# Nanobody edits against a Bacteroidota ATPase

Target, an ATPase from Bacteroidota (possibly a single domain): MKNIKSIATALLMFAGITASYAASKTETIKVSGNCSNCEKTIEKAAKGAGADKAKWDEDTKVLTVTYDDQKTSNDAIQKKVAASGYDTEKYVGDEKAYNALHSCCQYDNKKKAK

Starting nanobody, numbered sequentially along the chain: QVQLQESGGGLVQAGGSLRLSCAASRSLDFFAAMNWYRQPPGMQRELVATIFSDGDTNYADSVKGRFTISRDRARNTVYLQMNSLKPEDTGVYYCNAIGRGARSPSEGQYWGQGTQVTVSS

Structure prediction before any mutation:
Amino acid sequence: MKNIKSIATALLMFAGITASYAASKTETIKVSGNCSNCEKTIEKAAKGAGADKAKWDEDTKVLTVTYDDQKTSNDAIQKKVAASGYDTEKYVGDEKAYNALHSCCQYDNKKKAK
Amino acid sequence: QVQLQESGGGLVQAGGSLRLSCAASRSLDFFAAMNWYRQPPGMQRELVATIFSDGDTNYADSVKGRFTISRDRARNTVYLQMNSLKPEDTGVYYCNAIGRGARSPSEGQYWGQGTQVTVSS
Repeated sequence: MKNIKSIATALLMFAGITASYAASKTETIKVSGNCSNCEKTIEKAAKGAGADKAKWDEDTKVLTVTYDDQKTSNDAIQKKVAASGYDTEKYVGDEKAYNALHSCCQYDNKKKAK
Repeated sequence: QVQLQESGGGLVQAGGSLRLSCAASRSLDFFAAMNWYRQPPGMQRELVATIFSDGDTNYADSVKGRFTISRDRARNTVYLQMNSLKPEDTGVYYCNAIGRGARSPSEGQYWGQGTQVTVSS
């Protein structure tokens, strides 16, 4: 019975190299915020998650990021921004971090502003 | 309605240069960013360069030092200067623009039809 072991040696396994070629991406993420202090914190968080560039527009609430998908991801960027207290499309901002923001950055008390 | 029109593609030998143009039907101030993408034969489309509304830029590692994105606001045009071209730069190059007002990621993105760049060895 043992002769049918498929030996897919050749097509195998570039999984170790992850078959990924590096692909830079520019994407937008909706991120809550009210003021220029929010801009600095949001952009710093995105860069801290590995984004090469991050520009948050106060008027539109849109964070535009450029990143290498071998270094980071949209999801990782959103998580880091949320950890700094700002709501993103996928994640609610960390309550403790949000409550510690300057008052102009507390854009909404839908969660906890007590 | 926003339209983007690419031009400047063609056939060039390795080591050569090309300049791509992307004319927008609206002021460039309407956009948060403008991008050049490329699609090599049989591969997925990949980002090459970005210019943000404040003039800051970003490049894919594979083109850093060889390609330059720039703009002419008076002509509503974005350029990609491609120097020291290699066969692996071959592909269809697309202009892409991201609008400032986005209710979703796909809303407010605009694409040109693409221009072929072929780099022969």

Every structure and binding outcome described here was computed, not measured.

## The binder's three CDR loops

The first candidate combined T50S, F52Y and D56Y in CDR2. The starting design, which served as the template, could not be placed reliably on the target, so its residues had no known contacts. Scoring the edits suggested poorer predicted binding. The candidate had no reliable pose either, leaving the decline unexplained.

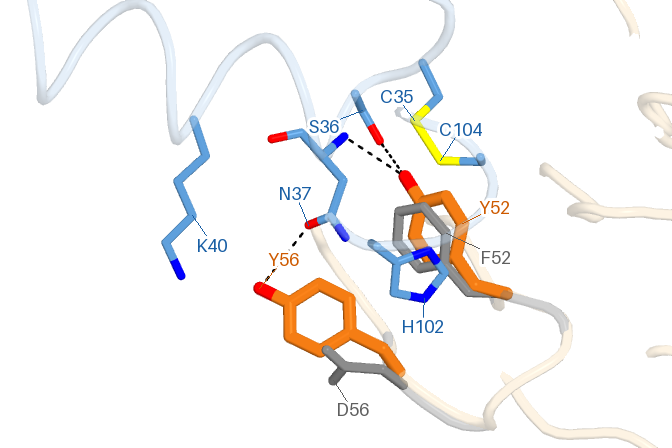
F52Y and D56Y with target S36, N37, K40 and H102, showing old side chains in gray, new ones in orange and target residues in blue. Here and below, any dashes link polar atoms that lie close in one sampled model; the text counts only contacts that most of the models share.

A33P put proline in place of a CDR1 alanine with no established partner. Its predicted effect was weaker binding. Proline restricts the backbone, but the pose was too uncertain to establish a cause.

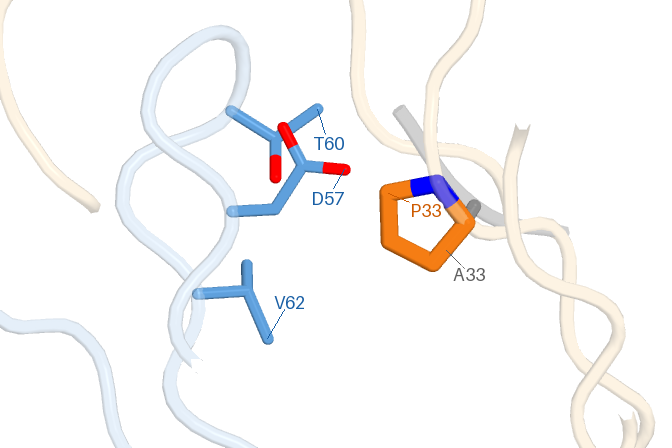
A33P with target D57, T60 and V62.

T50V and D56F in CDR2, with P105I in CDR3, made three unplaced positions more hydrophobic. The prediction was reduced binding, and no dependable interface emerged.

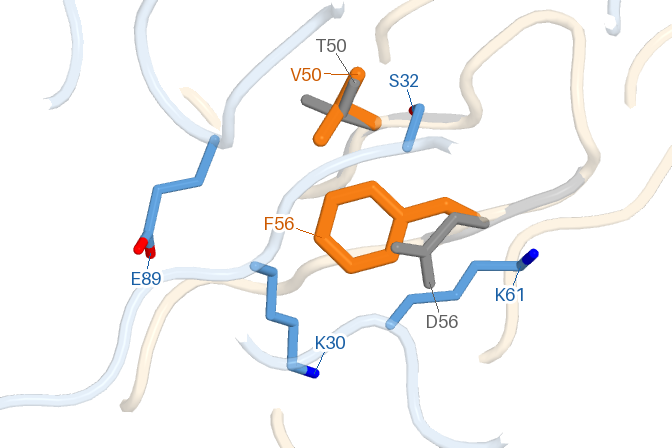
D56F and T50V with target K30, S32, K61 and E89.

A33Y gave the CDR1 alanine position a large aromatic ring. Scoring pointed to poorer modelled binding, again without a clear pose. Neither replacement at 33 had improved on alanine.

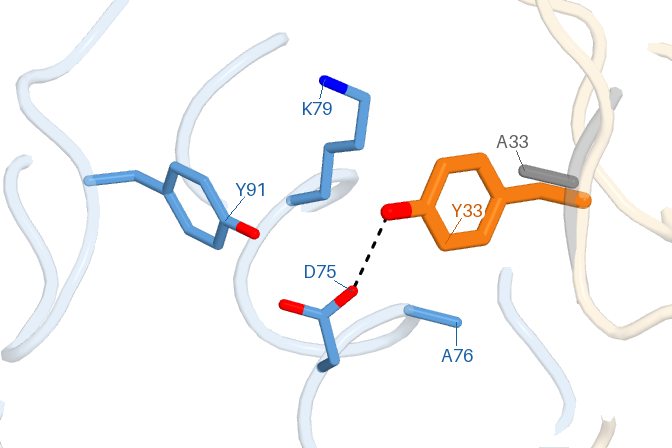
A33Y with target D75, A76, K79 and Y91.

N35D introduced a negative charge at another CDR1 position with unknown contacts. Binding was expected to weaken, and the placement remained unresolved.

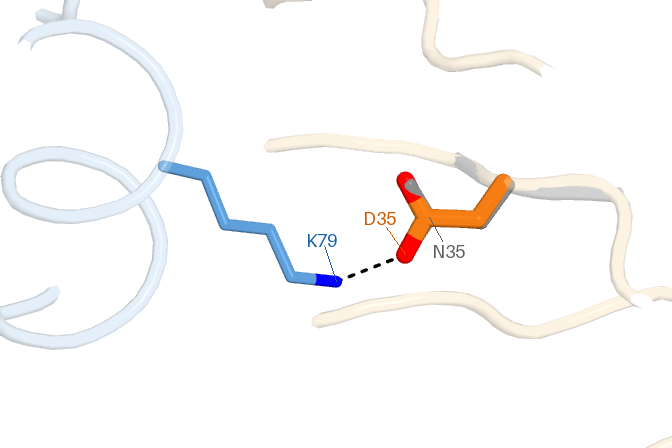
N35D with target K79.

A102T added a branch and a hydroxyl to an unplaced CDR3 alanine. The edit was predicted to reduce binding, with no trustworthy contacts to show why.

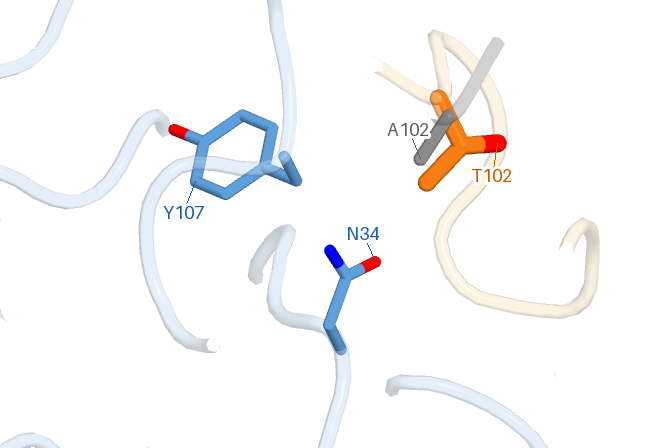
A102T with target N34 and Y107.

F52L exchanged a CDR2 ring, also without assigned contacts, for an aliphatic side chain. Scoring predicted poorer binding. The pose stayed uncertain, and the starting design remained the template.

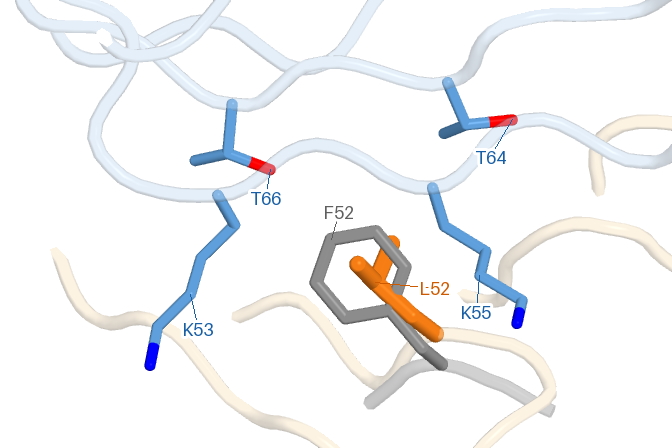
F52L with target K53, K55, T64 and T66.

## CDR3 positions 98 to 102

I98L shifted the branch point of a CDR3 side chain that had no known partner. The predicted effect was stronger binding. The nanobody now took a confident pose, with L98 resting against target strand residues T26, E27 and T28. Since the two isomers are similarly hydrophobic, shape probably made the difference. This candidate became the template.

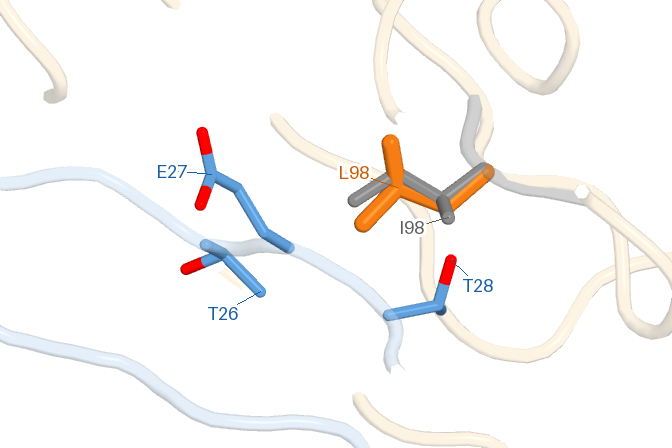
I98L with target T26, E27 and T28.

A102Y enlarged an alanine that only grazed target T28. Predicted binding was about the same. The tyrosine merely brushed target K30, apparently gaining little from its ring or hydroxyl, and the edit was not kept.

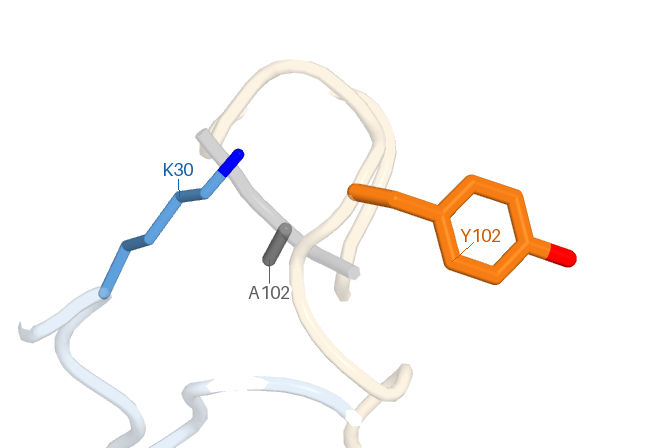
A102Y with target K30.

R100D reversed the charge of an arginine that formed a salt bridge with target D57 and lay against target T60. Scoring suggested far poorer predicted binding. The confident pose was lost, plausibly because a short acidic side chain would both forfeit the bridge and repel target D57. The template kept R100.

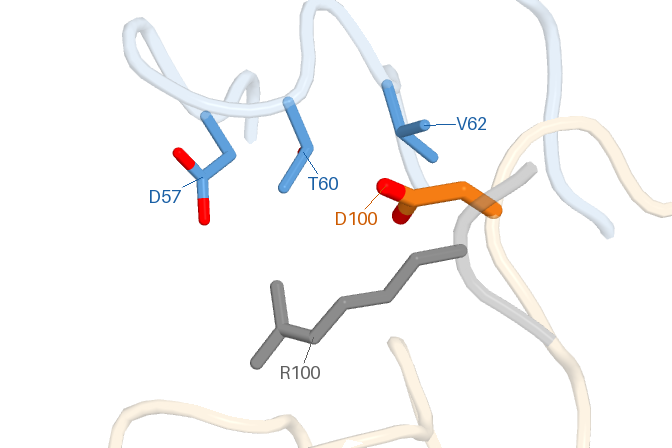
R100D with target D57, T60 and V62.

## CDR2 position 58

N58F replaced an asparagine that packed against target K53 and T66. Binding was predicted to become much stronger. F58 retained both partners and also reached target S24 and D52. Its broad, flat ring probably covered more of the strand surface, including the nonpolar stretch of the lysine side chain. N58F joined I98L in the template.

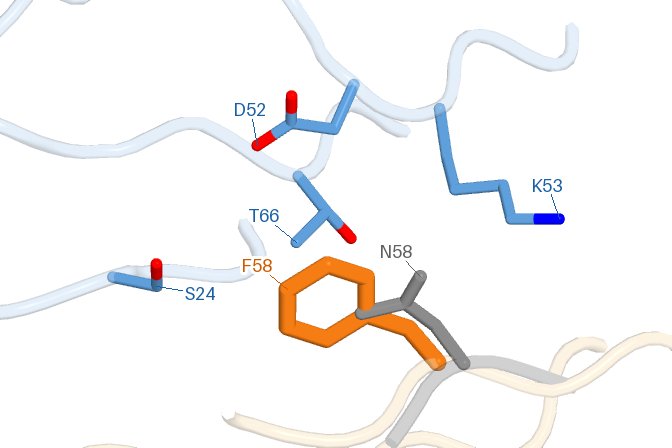
N58F with target S24, D52, K53 and T66.

## The CDR3 tip and neighboring CDR2 surface

G99L, G101Y and A102Y were introduced together. The small original residues made only glancing contacts: G99 with target T28, G101 with target V62, and A102 with target T28, K30 and E89. The combination was predicted to enhance binding and became the template.

L99 lightly touched target T28 and V62, and Y101 skimmed target T60. Y102 packed against target T28, K30 and V62. It also hydrogen-bonded to target E89 and to the backbone of target T28, I29 and K30, while its own backbone bonded to target K30. Binder R100 and R103 gained backbone hydrogen bonds to target T60 and K30, respectively. A102Y alone had been neutral in an earlier template, so replacing the flexible glycines may have helped seat the loop, but no single edit could be credited.

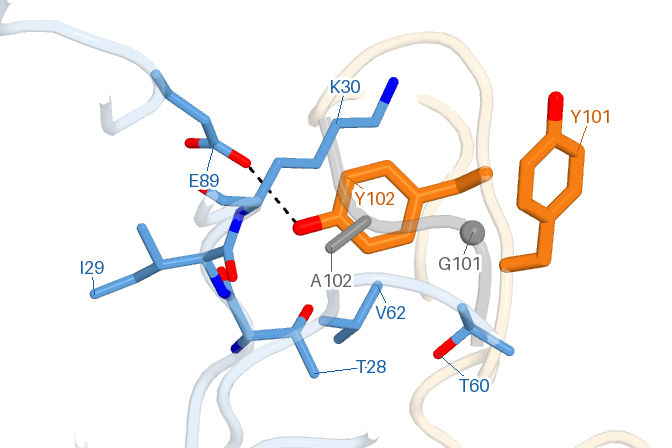
A102Y and G101Y with target T28, I29, K30, T60, V62 and E89.

The next candidate carried D54F, T57V and F58V in CDR2. Binder D54 had packed against and formed a salt bridge with target K55, binder T57 had grazed target K53, and F58 had covered target S24, D52, K53 and T66. Scoring pointed to far poorer modelled binding. No reliable pose remained. Losing the charge pair or the ring at 58 could each have contributed, and the candidate was dropped.

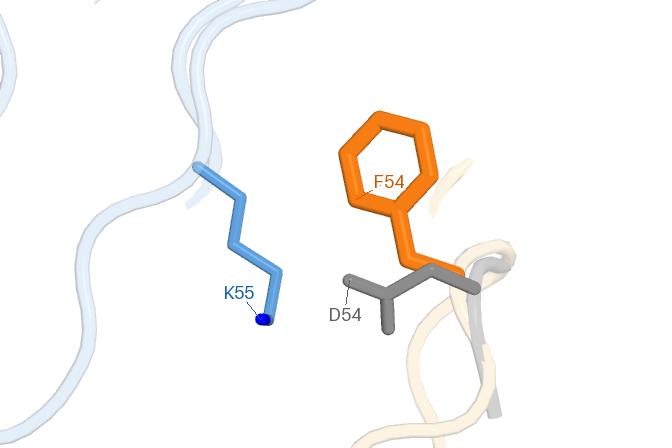
D54F with target K55.

L99M replaced a CDR3 leucine in marginal contact with target T28 and V62. Binding was predicted to be neither stronger nor weaker. M99 made the same light contacts, while binder Y102 lost its hydrogen bonds to the backbone of target T28, I29 and K30. Those bonds therefore seemed not to be decisive. The template retained L99.

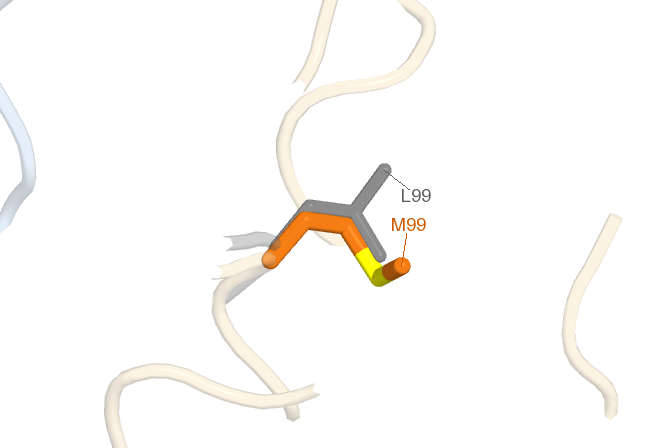
L99M, with no target residue near enough to be drawn.

S104T added a methyl group to a CDR3 serine that just reached target K30. Predicted binding was essentially unchanged. The threonine made the same faint contact, consistent with a peripheral position, and was not adopted.

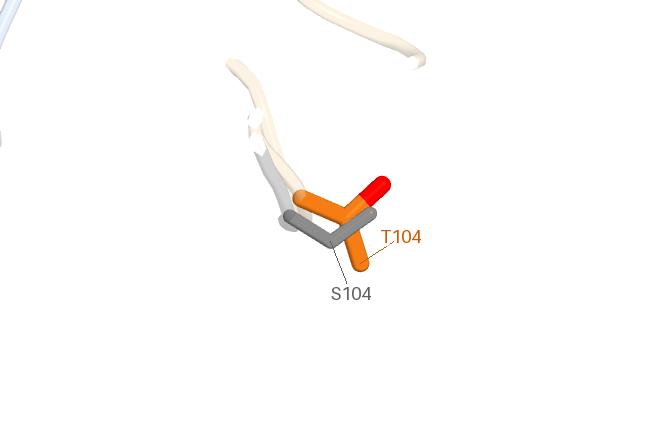
S104T, shown without target residues because none lay close enough.

F58L substituted leucine for the ring lying across target S24, D52, K53 and T66. Scoring predicted far poorer binding, and the nanobody could no longer be placed with confidence. Hydrophobicity alone was apparently insufficient. Even asparagine, with its planar amide, had supported a pose in an earlier template, so flatness as well as area may have mattered. F58 was retained.

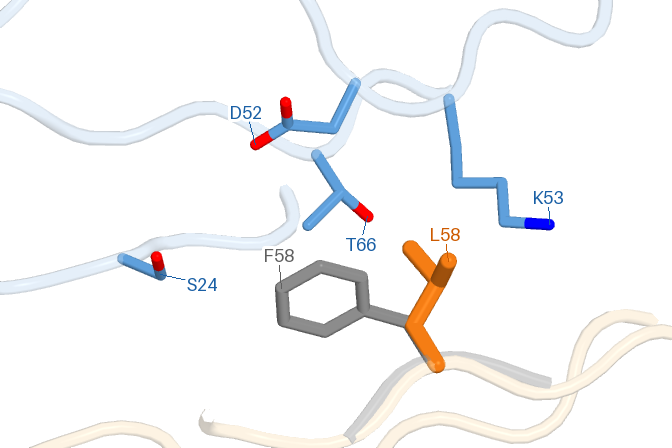
F58L with target S24, D52, K53 and T66.

## The assembled interface

The best design carried N58F, I98L, G99L, G101Y and A102Y. It had a confidently modelled interface and was predicted to bind far better than the start.

Its sequence: QVQLQESGGGLVQAGGSLRLSCAASRSLDFFAAMNWYRQPPGMQRELVATIFSDGDTFYADSVKGRFTISRDRARNTVYLQMNSLKPEDTGVYYCNALLRYYRSPSEGQYWGQGTQVTVSS

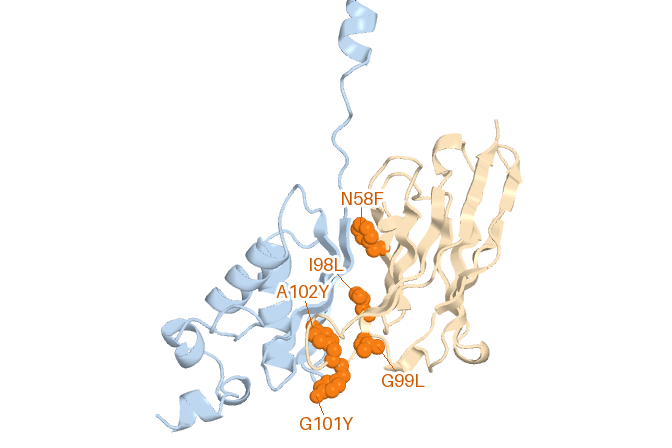
The whole final complex, with the target in pale blue, the binder in pale orange and side chains that differ from the start as orange spheres.

## What the predictions favored

The predictions favored a binder lying across the target's strands, with three positions supported by single edits. Binder 58 needed an aromatic ring over target S24, D52, K53 and T66. Binder 98 did better with leucine than isoleucine against target T26 to T28. Binder 100 favored arginine, paired with target D57.

In CDR2 of the final model, acidic D54 paired with target K55, and D56 with both K53 and K55. Binder F52 packed against target T26, K53, K55 and T64, and binder T50 hydrogen-bonded to target T26. In the framework, Y37 bonded to the backbone of target T26, M43 contacted target Y21, and L47 lay against target S24 and K25. The individual contributions of these residues were not tested in this pose.

At the CDR3 tip, the predictions favored L99, Y101 and Y102 as a set, with Y102 making most of their contacts, around target T28 to K30. Conservative edits at 99 and 104 were tolerated. The changes to avoid were an acid at 100, leucine at 58, and the combined hydrophobic replacement of 54, 57 and 58, each of which abolished the confident pose.